# Designing a minibinder against RfaH

The surface this binder covers on the transcription antitermination protein RfaH, from Cellvibrionales, is made of strands, loops and one side of a helix. The binder is a 64-residue chain with three helices, and the target sequence may represent just one domain of RfaH.

Target sequence: MESWFLLQTKSKQEGRAVENLERQGVKSFCPMIKVEKLSRGSRVVKEEALFPGYLFVNFDQSSVSSTTVRSTRGVSHFVTSAGLPVKVPESLINQLMLRTDAGNDETVSSLPSKGERLQIIDGPFRGLNAVFSQPDGDRRAIVLINLLNQQVSASLPFASLVADERVDV

Starting binder: MSEKFEKYSEDLLEAFMKFLKYIFKDFKDLSPKQIRRILKFLRIIFGDNEELYEEALRKLRKAQ

Structure prediction before any mutation:
Amino acid sequence: MESWFLLQTKSKQEGRAVENLERQGVKSFCPMIKVEKLSRGSRVVKEEALFPGYLFVNFDQSSVSSTTVRSTRGVSHFVTSAGLPVKVPESLINQLMLRTDAGNDETVSSLPSKGERLQIIDGPFRGLNAVFSQPDGDRRAIVLINLLNQQVSASLPFASLVADERVDV
Amino acid sequence: MSEKFEKYSEDLLEAFMKFLKYIFKDFKDLSPKQIRRILKFLRIIFGDNEELYEEALRKLRKAQ
Repeated sequence: MESWFLLQTKSKQEGRAVENLERQGVKSFCPMIKVEKLSRGSRVVKEEALFPGYLFVNFDQSSVSSTTVRSTRGVSHFVTSAGLPVKVPESLINQLMLRTDAGNDETVSSLPSKGERLQIIDGPFRGLNAVFSQPDGDRRAIVLINLLNQQVSASLPFASLVADERVDV
Repeated sequence: MSEKFEKYSEDLLEAFMKFLKYIFKDFKDLSPKQIRRILKFLRIIFGDNEELYEEALRKLRKAQ
């Protein structure tokens, strides 16, 4: 009976592992999502693994050797529990396939959340704390700052903002 | 029928939480950035079902 198992891949080699497992007749699944993130001071949307460094494989242990799977290029090892490869319920796999299907256009934002505290590291407001309100195009954010004992909105470059690590929960 | 539907949803949530525990090392010593990643992923997976999303959050808090 085929079962789903969890693999850890070598760093950034999920695609290599998927390709090589397919060549060995082992079904694999690496859920991918679109992520909105900052890259070089600009908002971009990139496709990334939902769980970087992990993928799922489907095979029958009585028909395909676990050693064959483990020795595949791009694969590091099976994730184990009590010394045995972890089985993943098919219902979880089906839900992941549904939620990460190409027809699902949802994009995960890795931008600050509204209300998140930031620190201003550049420009005329350098050293002040800010509260993220919303993006202002691809390269700027509307933030709330305390200036002259008043809270004001300002549009600042994303490049001038970093997470305030003392309150980043 | 209602009980069976409820059980199916709980089984899926439990399996997903177990999977997250493997990925994030039993939720031990998580950085704030890792916690936000988990929260965003929970919203993606369970976002259309507020009840399941809230239950996932409760399970995450209990695991810590």

All structures and binding changes here are a computational model's predictions, not experimental observations. Each design mutates the parent, meaning the best binder so far, and is compared with it.

## Design 1

Problem: What does L12V/R36Q do to the starting binder?

Solution: It is expected to be an equally strong binder, so the parent stays. In the binder's first helix, Leu12 lies against the target's Leu92 and Gln95, while the shorter valine meets Ser91 instead. Binder Ala15 picks up Leu92, which may compensate. Arg36, in the second helix, only grazes the target, so glutamine has little to lose.

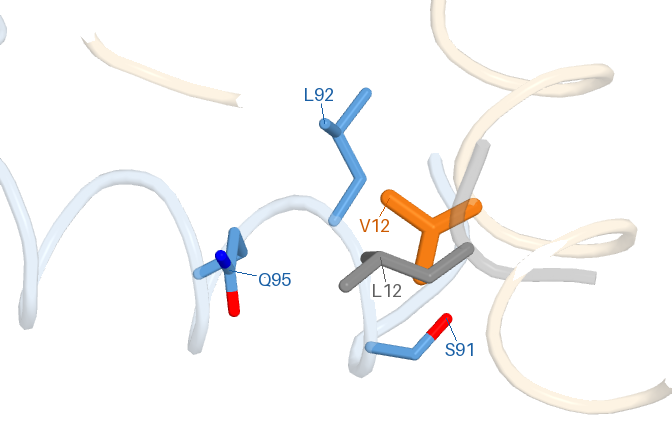
L12V near target Ser91, Leu92 and Gln95, with the old side chain gray, the new one orange and target residues blue. Only one of the repeated predictions is pictured each time, with dashes for its possible hydrogen bonds; a bond that most other predictions lack is treated as absent in the text.

## Design 2

Problem: How does K18I/Y22G, in the first helix, compare?

Solution: This design is expected to be a stronger binder and becomes the parent. Lys18 has no lasting contact, whereas isoleucine reaches the target's nonpolar Val86. Glycine gives up Tyr22's packing on target Val79, Ser81 and Val86, and its hydrogen bond to Ser81. The binder shifts, bringing its Leu20 and Phe24 onto target Phe51. Removing the ring may allow a better fit, but neither mutation is tested alone.

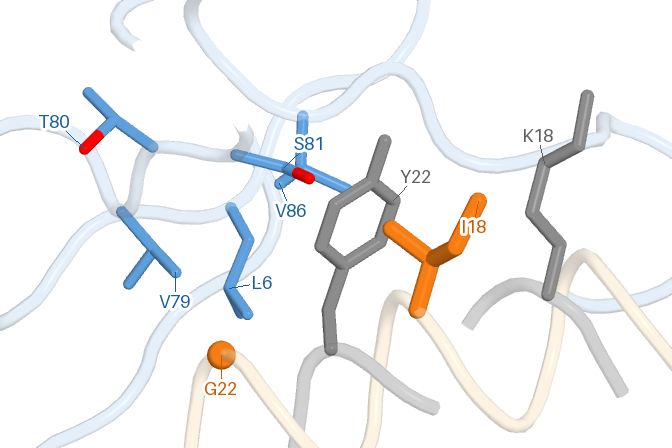
Y22G and K18I near target Val79, Ser81 and Val86.

## Design 3

Problem: What follows from R37W in the second helix?

Solution: A weaker binder is expected, and the parent is kept. Arg37 forms a salt bridge with target Glu48, hydrogen-bonds to the backbone of Ala49 and Leu50, and rests on Pro52. Tryptophan has neither the charge nor the array of hydrogen-bond donors, a plausible reason for the loss. The variant cannot be placed reliably, so its own contacts are unknown.

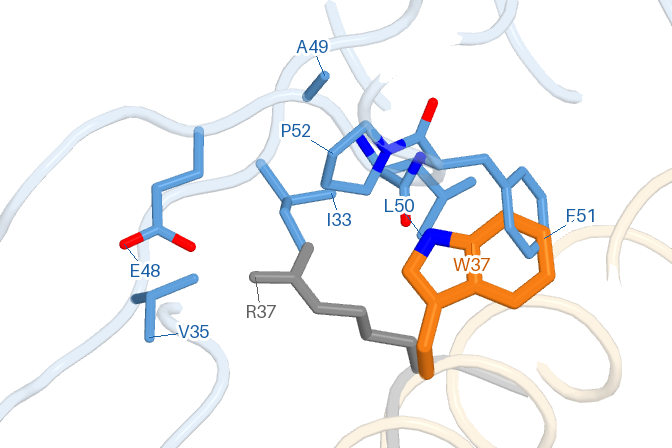
R37W, laid onto the parent's pose, near target Glu48, Ala49, Leu50 and Pro52.

## Design 4

Problem: What about L57F/Q64M, in the third helix and at the chain's end?

Solution: The pair is expected to give a weaker binder and is dropped. Neither original residue holds a steady contact with the target, and the variant's position is uncertain. The contacts do not explain this result.

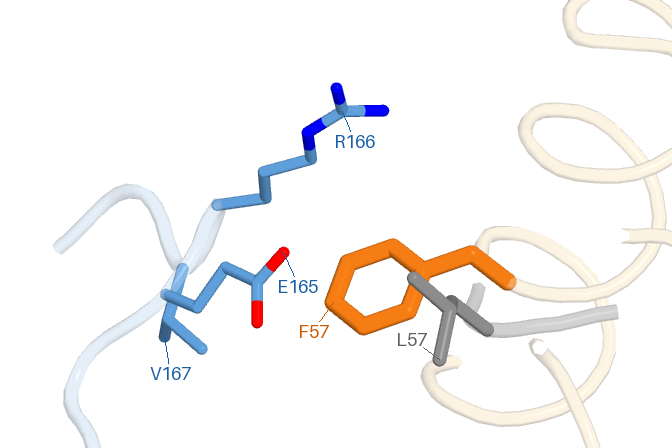
L57F near target Glu165, Arg166 and Val167.

## Design 5

Problem: How does the second helix respond to F41W?

Solution: The result is expected to be a much stronger binder, and it becomes the parent. Phe41 sits against target Leu50, Phe51, Leu92 and Leu96. Tryptophan keeps Leu50 and Phe51 and adds a hydrogen bond to the Leu50 backbone. Its ring offers both a broad nonpolar face and an NH donor, which probably suits this loop. The binder also shifts, letting its Tyr8 hydrogen-bond to target Gln95.

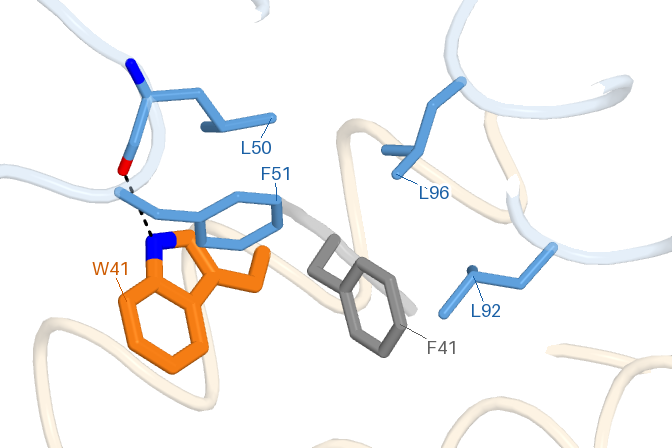
F41W near target Leu50, Phe51, Leu92 and Leu96.

## Design 6

Problem: Where does G22L/R61Y leave the binder?

Solution: It is expected to be a much weaker binder, so the parent stands. Gly22 only brushes the target, while leucine presses on Val86 and the binder moves. In the third helix, Arg61 rests on target Val167, a contact tyrosine loses. Crowding at position 22, the lost contact or both could be responsible.

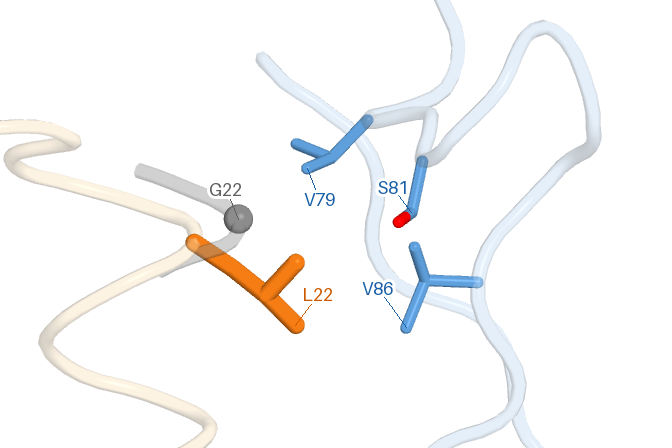
G22L near target Val79, Ser81 and Val86.

## Design 7

Problem: Does K40R, in the second helix, make a difference?

Solution: This is expected to be a comparable binder, and the parent is unchanged. Lys40 leans on target Val108, whereas arginine keeps the positive charge but only skims Glu48. The lysine's contact seems to contribute little.

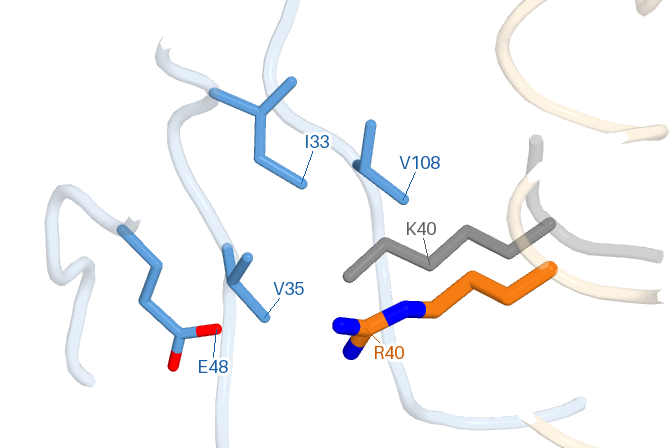
K40R near target Glu48 and Val108.

## Design 8

Problem: What is the effect of I23E/I45Y?

Solution: The design is expected to be a weaker binder and is set aside. Ile23, in the first helix, packs against target Tyr54, which the charged glutamate leaves. Ile45, in the second, meets target Leu92 and Leu96 and makes a backbone hydrogen bond to Gln95. Tyrosine lies on Leu96 and Arg99 instead, with the binder docked differently. Either change could disturb the nonpolar fit.

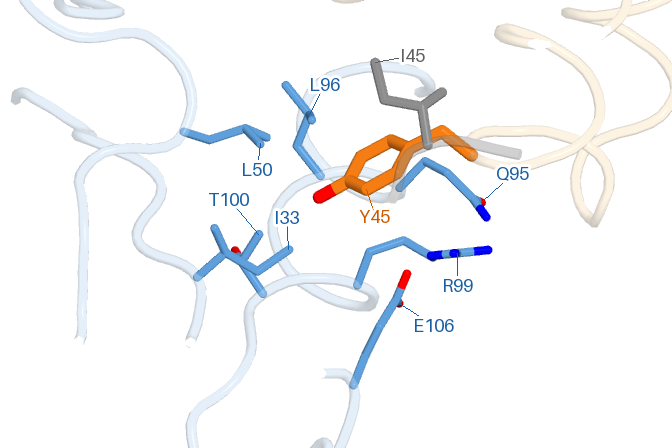
I45Y near target Gln95, Leu96 and Arg99.

## Design 9

Problem: How does G22M/W41T fare?

Solution: Expect a much weaker binder, which leaves the parent in place. Methionine reaches target Val79 and Val86, which glycine hardly touches, and the binder shifts. Threonine still meets target Leu50 and Phe51 but lacks Trp41's large ring and its hydrogen bond to the Leu50 backbone. Design 5 makes the loss of tryptophan a likely cause, though methionine may contribute.

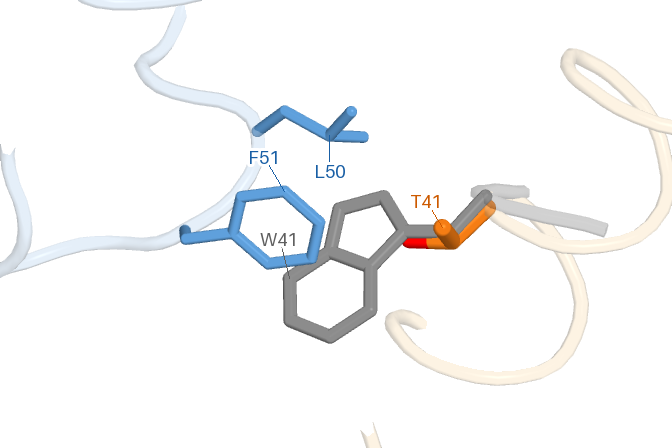
W41T near target Leu50 and Phe51, with the parent laid onto the new pose.

## Design 10

Problem: What happens with L12H in the first helix?

Solution: A much weaker binder is expected, and the mutation is discarded. Leucine covers target Leu92 and Gln95, while histidine meets Ser91 and Gln95. The hydrogen bond from binder Tyr8 to Gln95 also disappears. Valine left Leu92 without a net penalty in design 1, so histidine's polarity or ring shape may matter more than that lost contact.

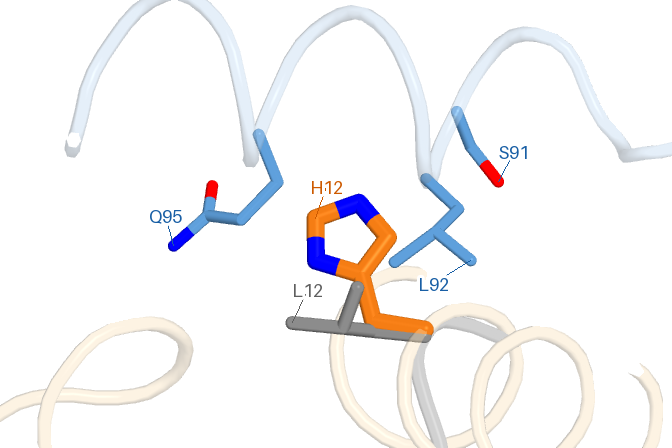
L12H near target Ser91, Leu92 and Gln95.

## Design 11

Problem: What comes of I45H/G47R, in the second helix and the loop after it?

Solution: This is expected to be a weaker binder, so the parent remains. Histidine hydrogen-bonds to target Arg99, and Arg47 forms a salt bridge with target Glu106, where glycine only grazed Arg99. However, the binder docks differently, and Ile45's packing on target Leu92 and Leu96 is gone. The new polar contacts apparently fail to repay the lost nonpolar fit.

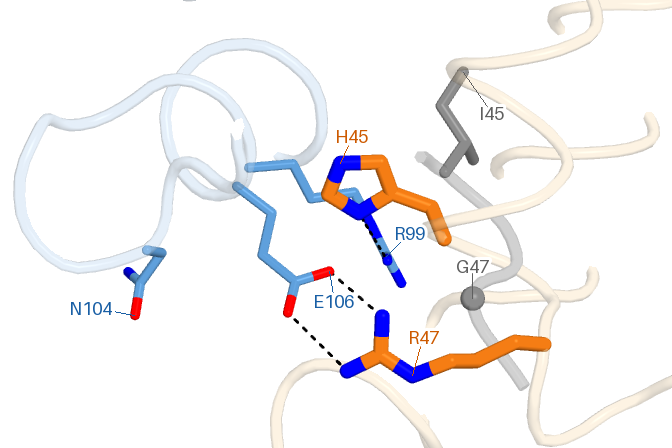
I45H and G47R near target Arg99 and Glu106, with the parent laid onto the new pose.

## Design 12

Problem: How do the first-helix mutations Y8H/I23T turn out?

Solution: Together they are expected to make a much weaker binder and are not kept. In the parent, Tyr8 hydrogen-bonds to target Gln95 and Ile23 rests on target Tyr54. Threonine is branched like isoleucine but polar, which may suit that aromatic neighbor poorly. With no dependable placement for the variant, the cause stays open.

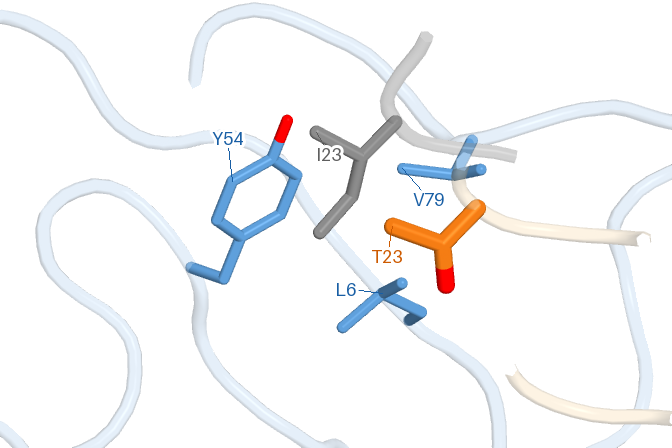
I23T near target Leu6, Tyr54 and Val79.

## Design 13

Problem: How does Y8R/L39Y measure up?

Solution: It is expected to be a stronger binder and takes over as parent. Arginine gives up Tyr8's hydrogen bond to target Gln95, and tyrosine gives up Leu39's contact with target Glu165. Neither new side chain holds the target steadily. Elsewhere, binder Ile45 gains target Phe51 and binder Asp48 settles against target Arg99, so the benefit may be indirect.

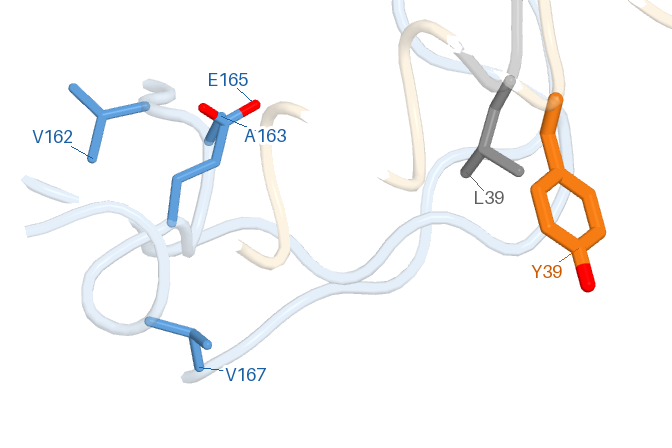
L39Y near target Val162, Ala163 and Glu165.

## Design 14

Problem: What does L13A/I23V change in the first helix?

Solution: The design is expected to be a similarly strong binder, and the parent stays. Position 13 has no steady target contact with either residue. Valine keeps Ile23's packing on target Tyr54. Set beside designs 8 and 12, this suggests that nonpolar character matters more here than exact length.

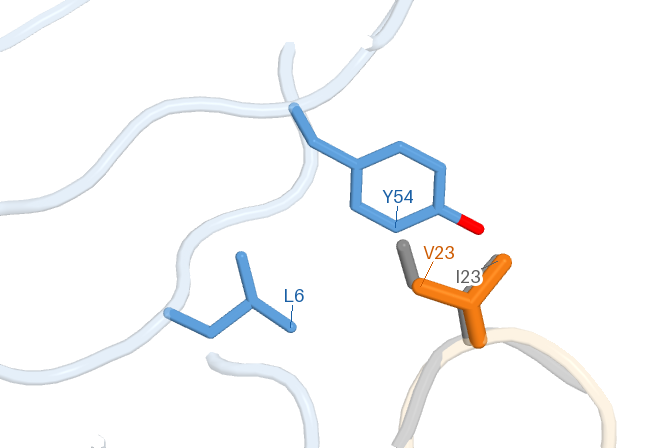
I23V near target Leu6 and Tyr54, with the parent laid onto the new pose.

## Design 15

Problem: What should we expect from F19R/I44K?

Solution: The variant is expected to be a much weaker binder and is dropped. Phe19, in the first helix, nestles among target Leu6, Phe51, Phe56 and Leu92. Ile44, in the second, meets target Ile33, Leu50 and Val108 and makes a backbone hydrogen bond to Arg99. Arginine and lysine lose all of this, and the binder docks differently. Burying charges in such nonpolar sites is probably too costly.

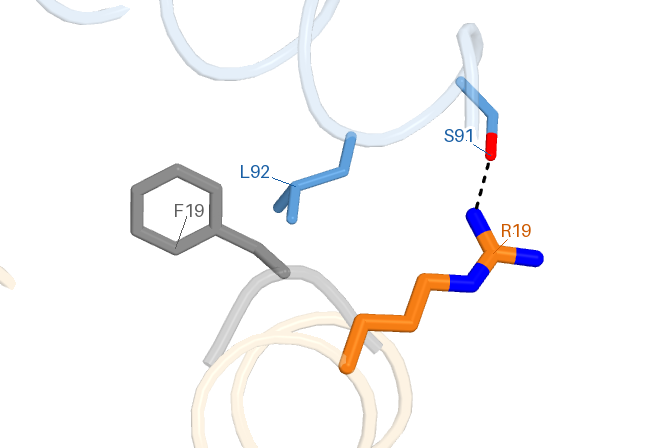
F19R near target Ser91 and Leu92, with the parent laid onto the new pose.

## Design 16

Problem: What does I38V do in the second helix?

Solution: An equally strong binder is expected, so the parent is retained. Neither residue keeps contact with the target, and the binder seems to tolerate a slightly smaller side chain here.

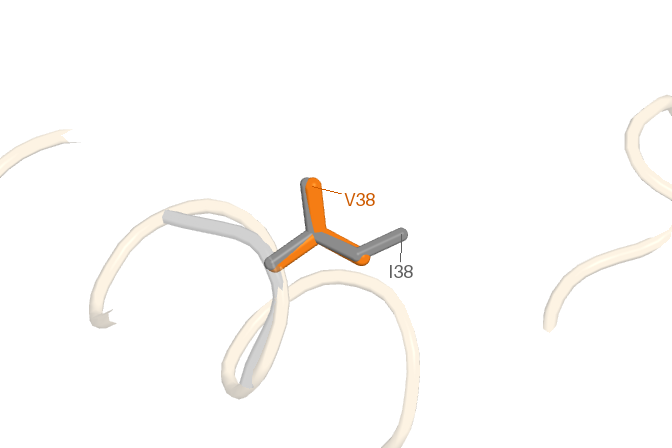
I38V, with the parent laid onto the new pose and no target residue close enough to draw.

## Design 17

Problem: How does the first helix take A15V?

Solution: This is expected to be a much weaker binder, and alanine is kept. Both residues touch target Pro89 and Leu92, but with valine the binder shifts. Its Ile18 leaves Pro89, Phe19 leaves Leu92, and Ile45 loses its backbone hydrogen bond to Gln95. A new salt bridge from binder Asp48 to target Arg99 does not compensate. The spot appears too tight for a branched side chain.

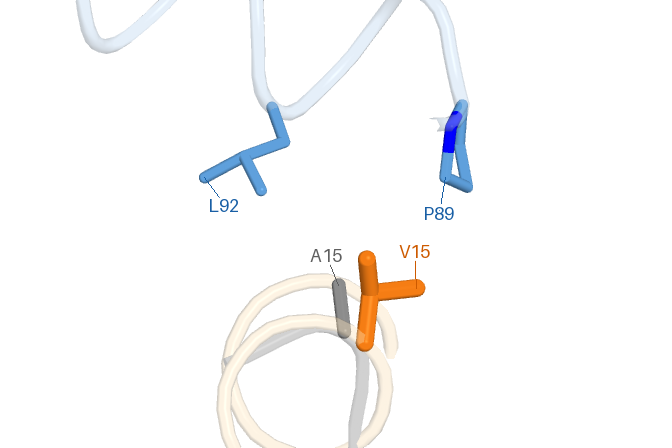
A15V near target Pro89 and Leu92, with the parent laid onto the new pose.

## Design 18

Problem: What results from S31T/E55L, in a loop and the third helix?

Solution: The pair is expected to yield a stronger binder and is carried forward. Neither position touches the target steadily, before or after. Leucine might steady the binder's own helix, but the contacts offer no explanation.

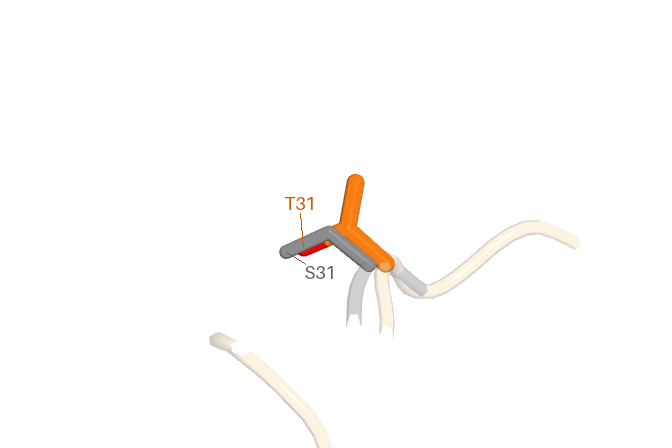
S31T, with the parent laid onto the new pose and no target residue near enough to draw.

## What this target wants

The best binder is design 18, which carries Y8R/K18I/Y22G/S31T/L39Y/F41W/E55L. It is expected to be a much stronger binder than the starting one, and its interface is modelled with confidence.

Final binder: MSEKFEKRSEDLLEAFMIFLKGIFKDFKDLTPKQIRRIYKWLRIIFGDNEELYELALRKLRKAQ

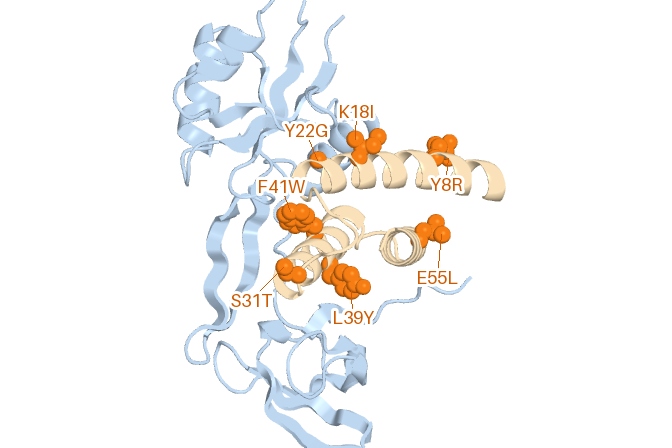
The whole final complex, with the target pale blue, the binder pale orange and side chains that differ from the start as orange spheres.

The predictions favor a nonpolar core supplied by the binder's first two helices. Phe19 sits among target Leu6, Phe51, Phe56 and Leu92. Trp41, the clearest single gain, covers target Leu50 and Phe51 while hydrogen-bonding to the Leu50 backbone. Ile44 and Ile45 extend the packing to target Ile33, Val108 and Leu96, with backbone hydrogen bonds to Arg99 and Gln95.

Around that core, they favor an aliphatic residue at binder position 12 beside the target's helix, a small alanine at 15 against target Pro89, and isoleucine or valine at 23 against target Tyr54. Ile18 with Gly22 is favored as a pair.

The predictions disfavor histidine at binder position 12, valine at 15 and tryptophan in place of Arg37. On the less certain evidence of paired mutations, they also disfavor refilling position 22, shrinking Trp41, and putting polar or charged side chains at 19, 23, 44 or 45. Where a new salt bridge comes at the expense of close nonpolar packing, the predictions favor keeping the packing.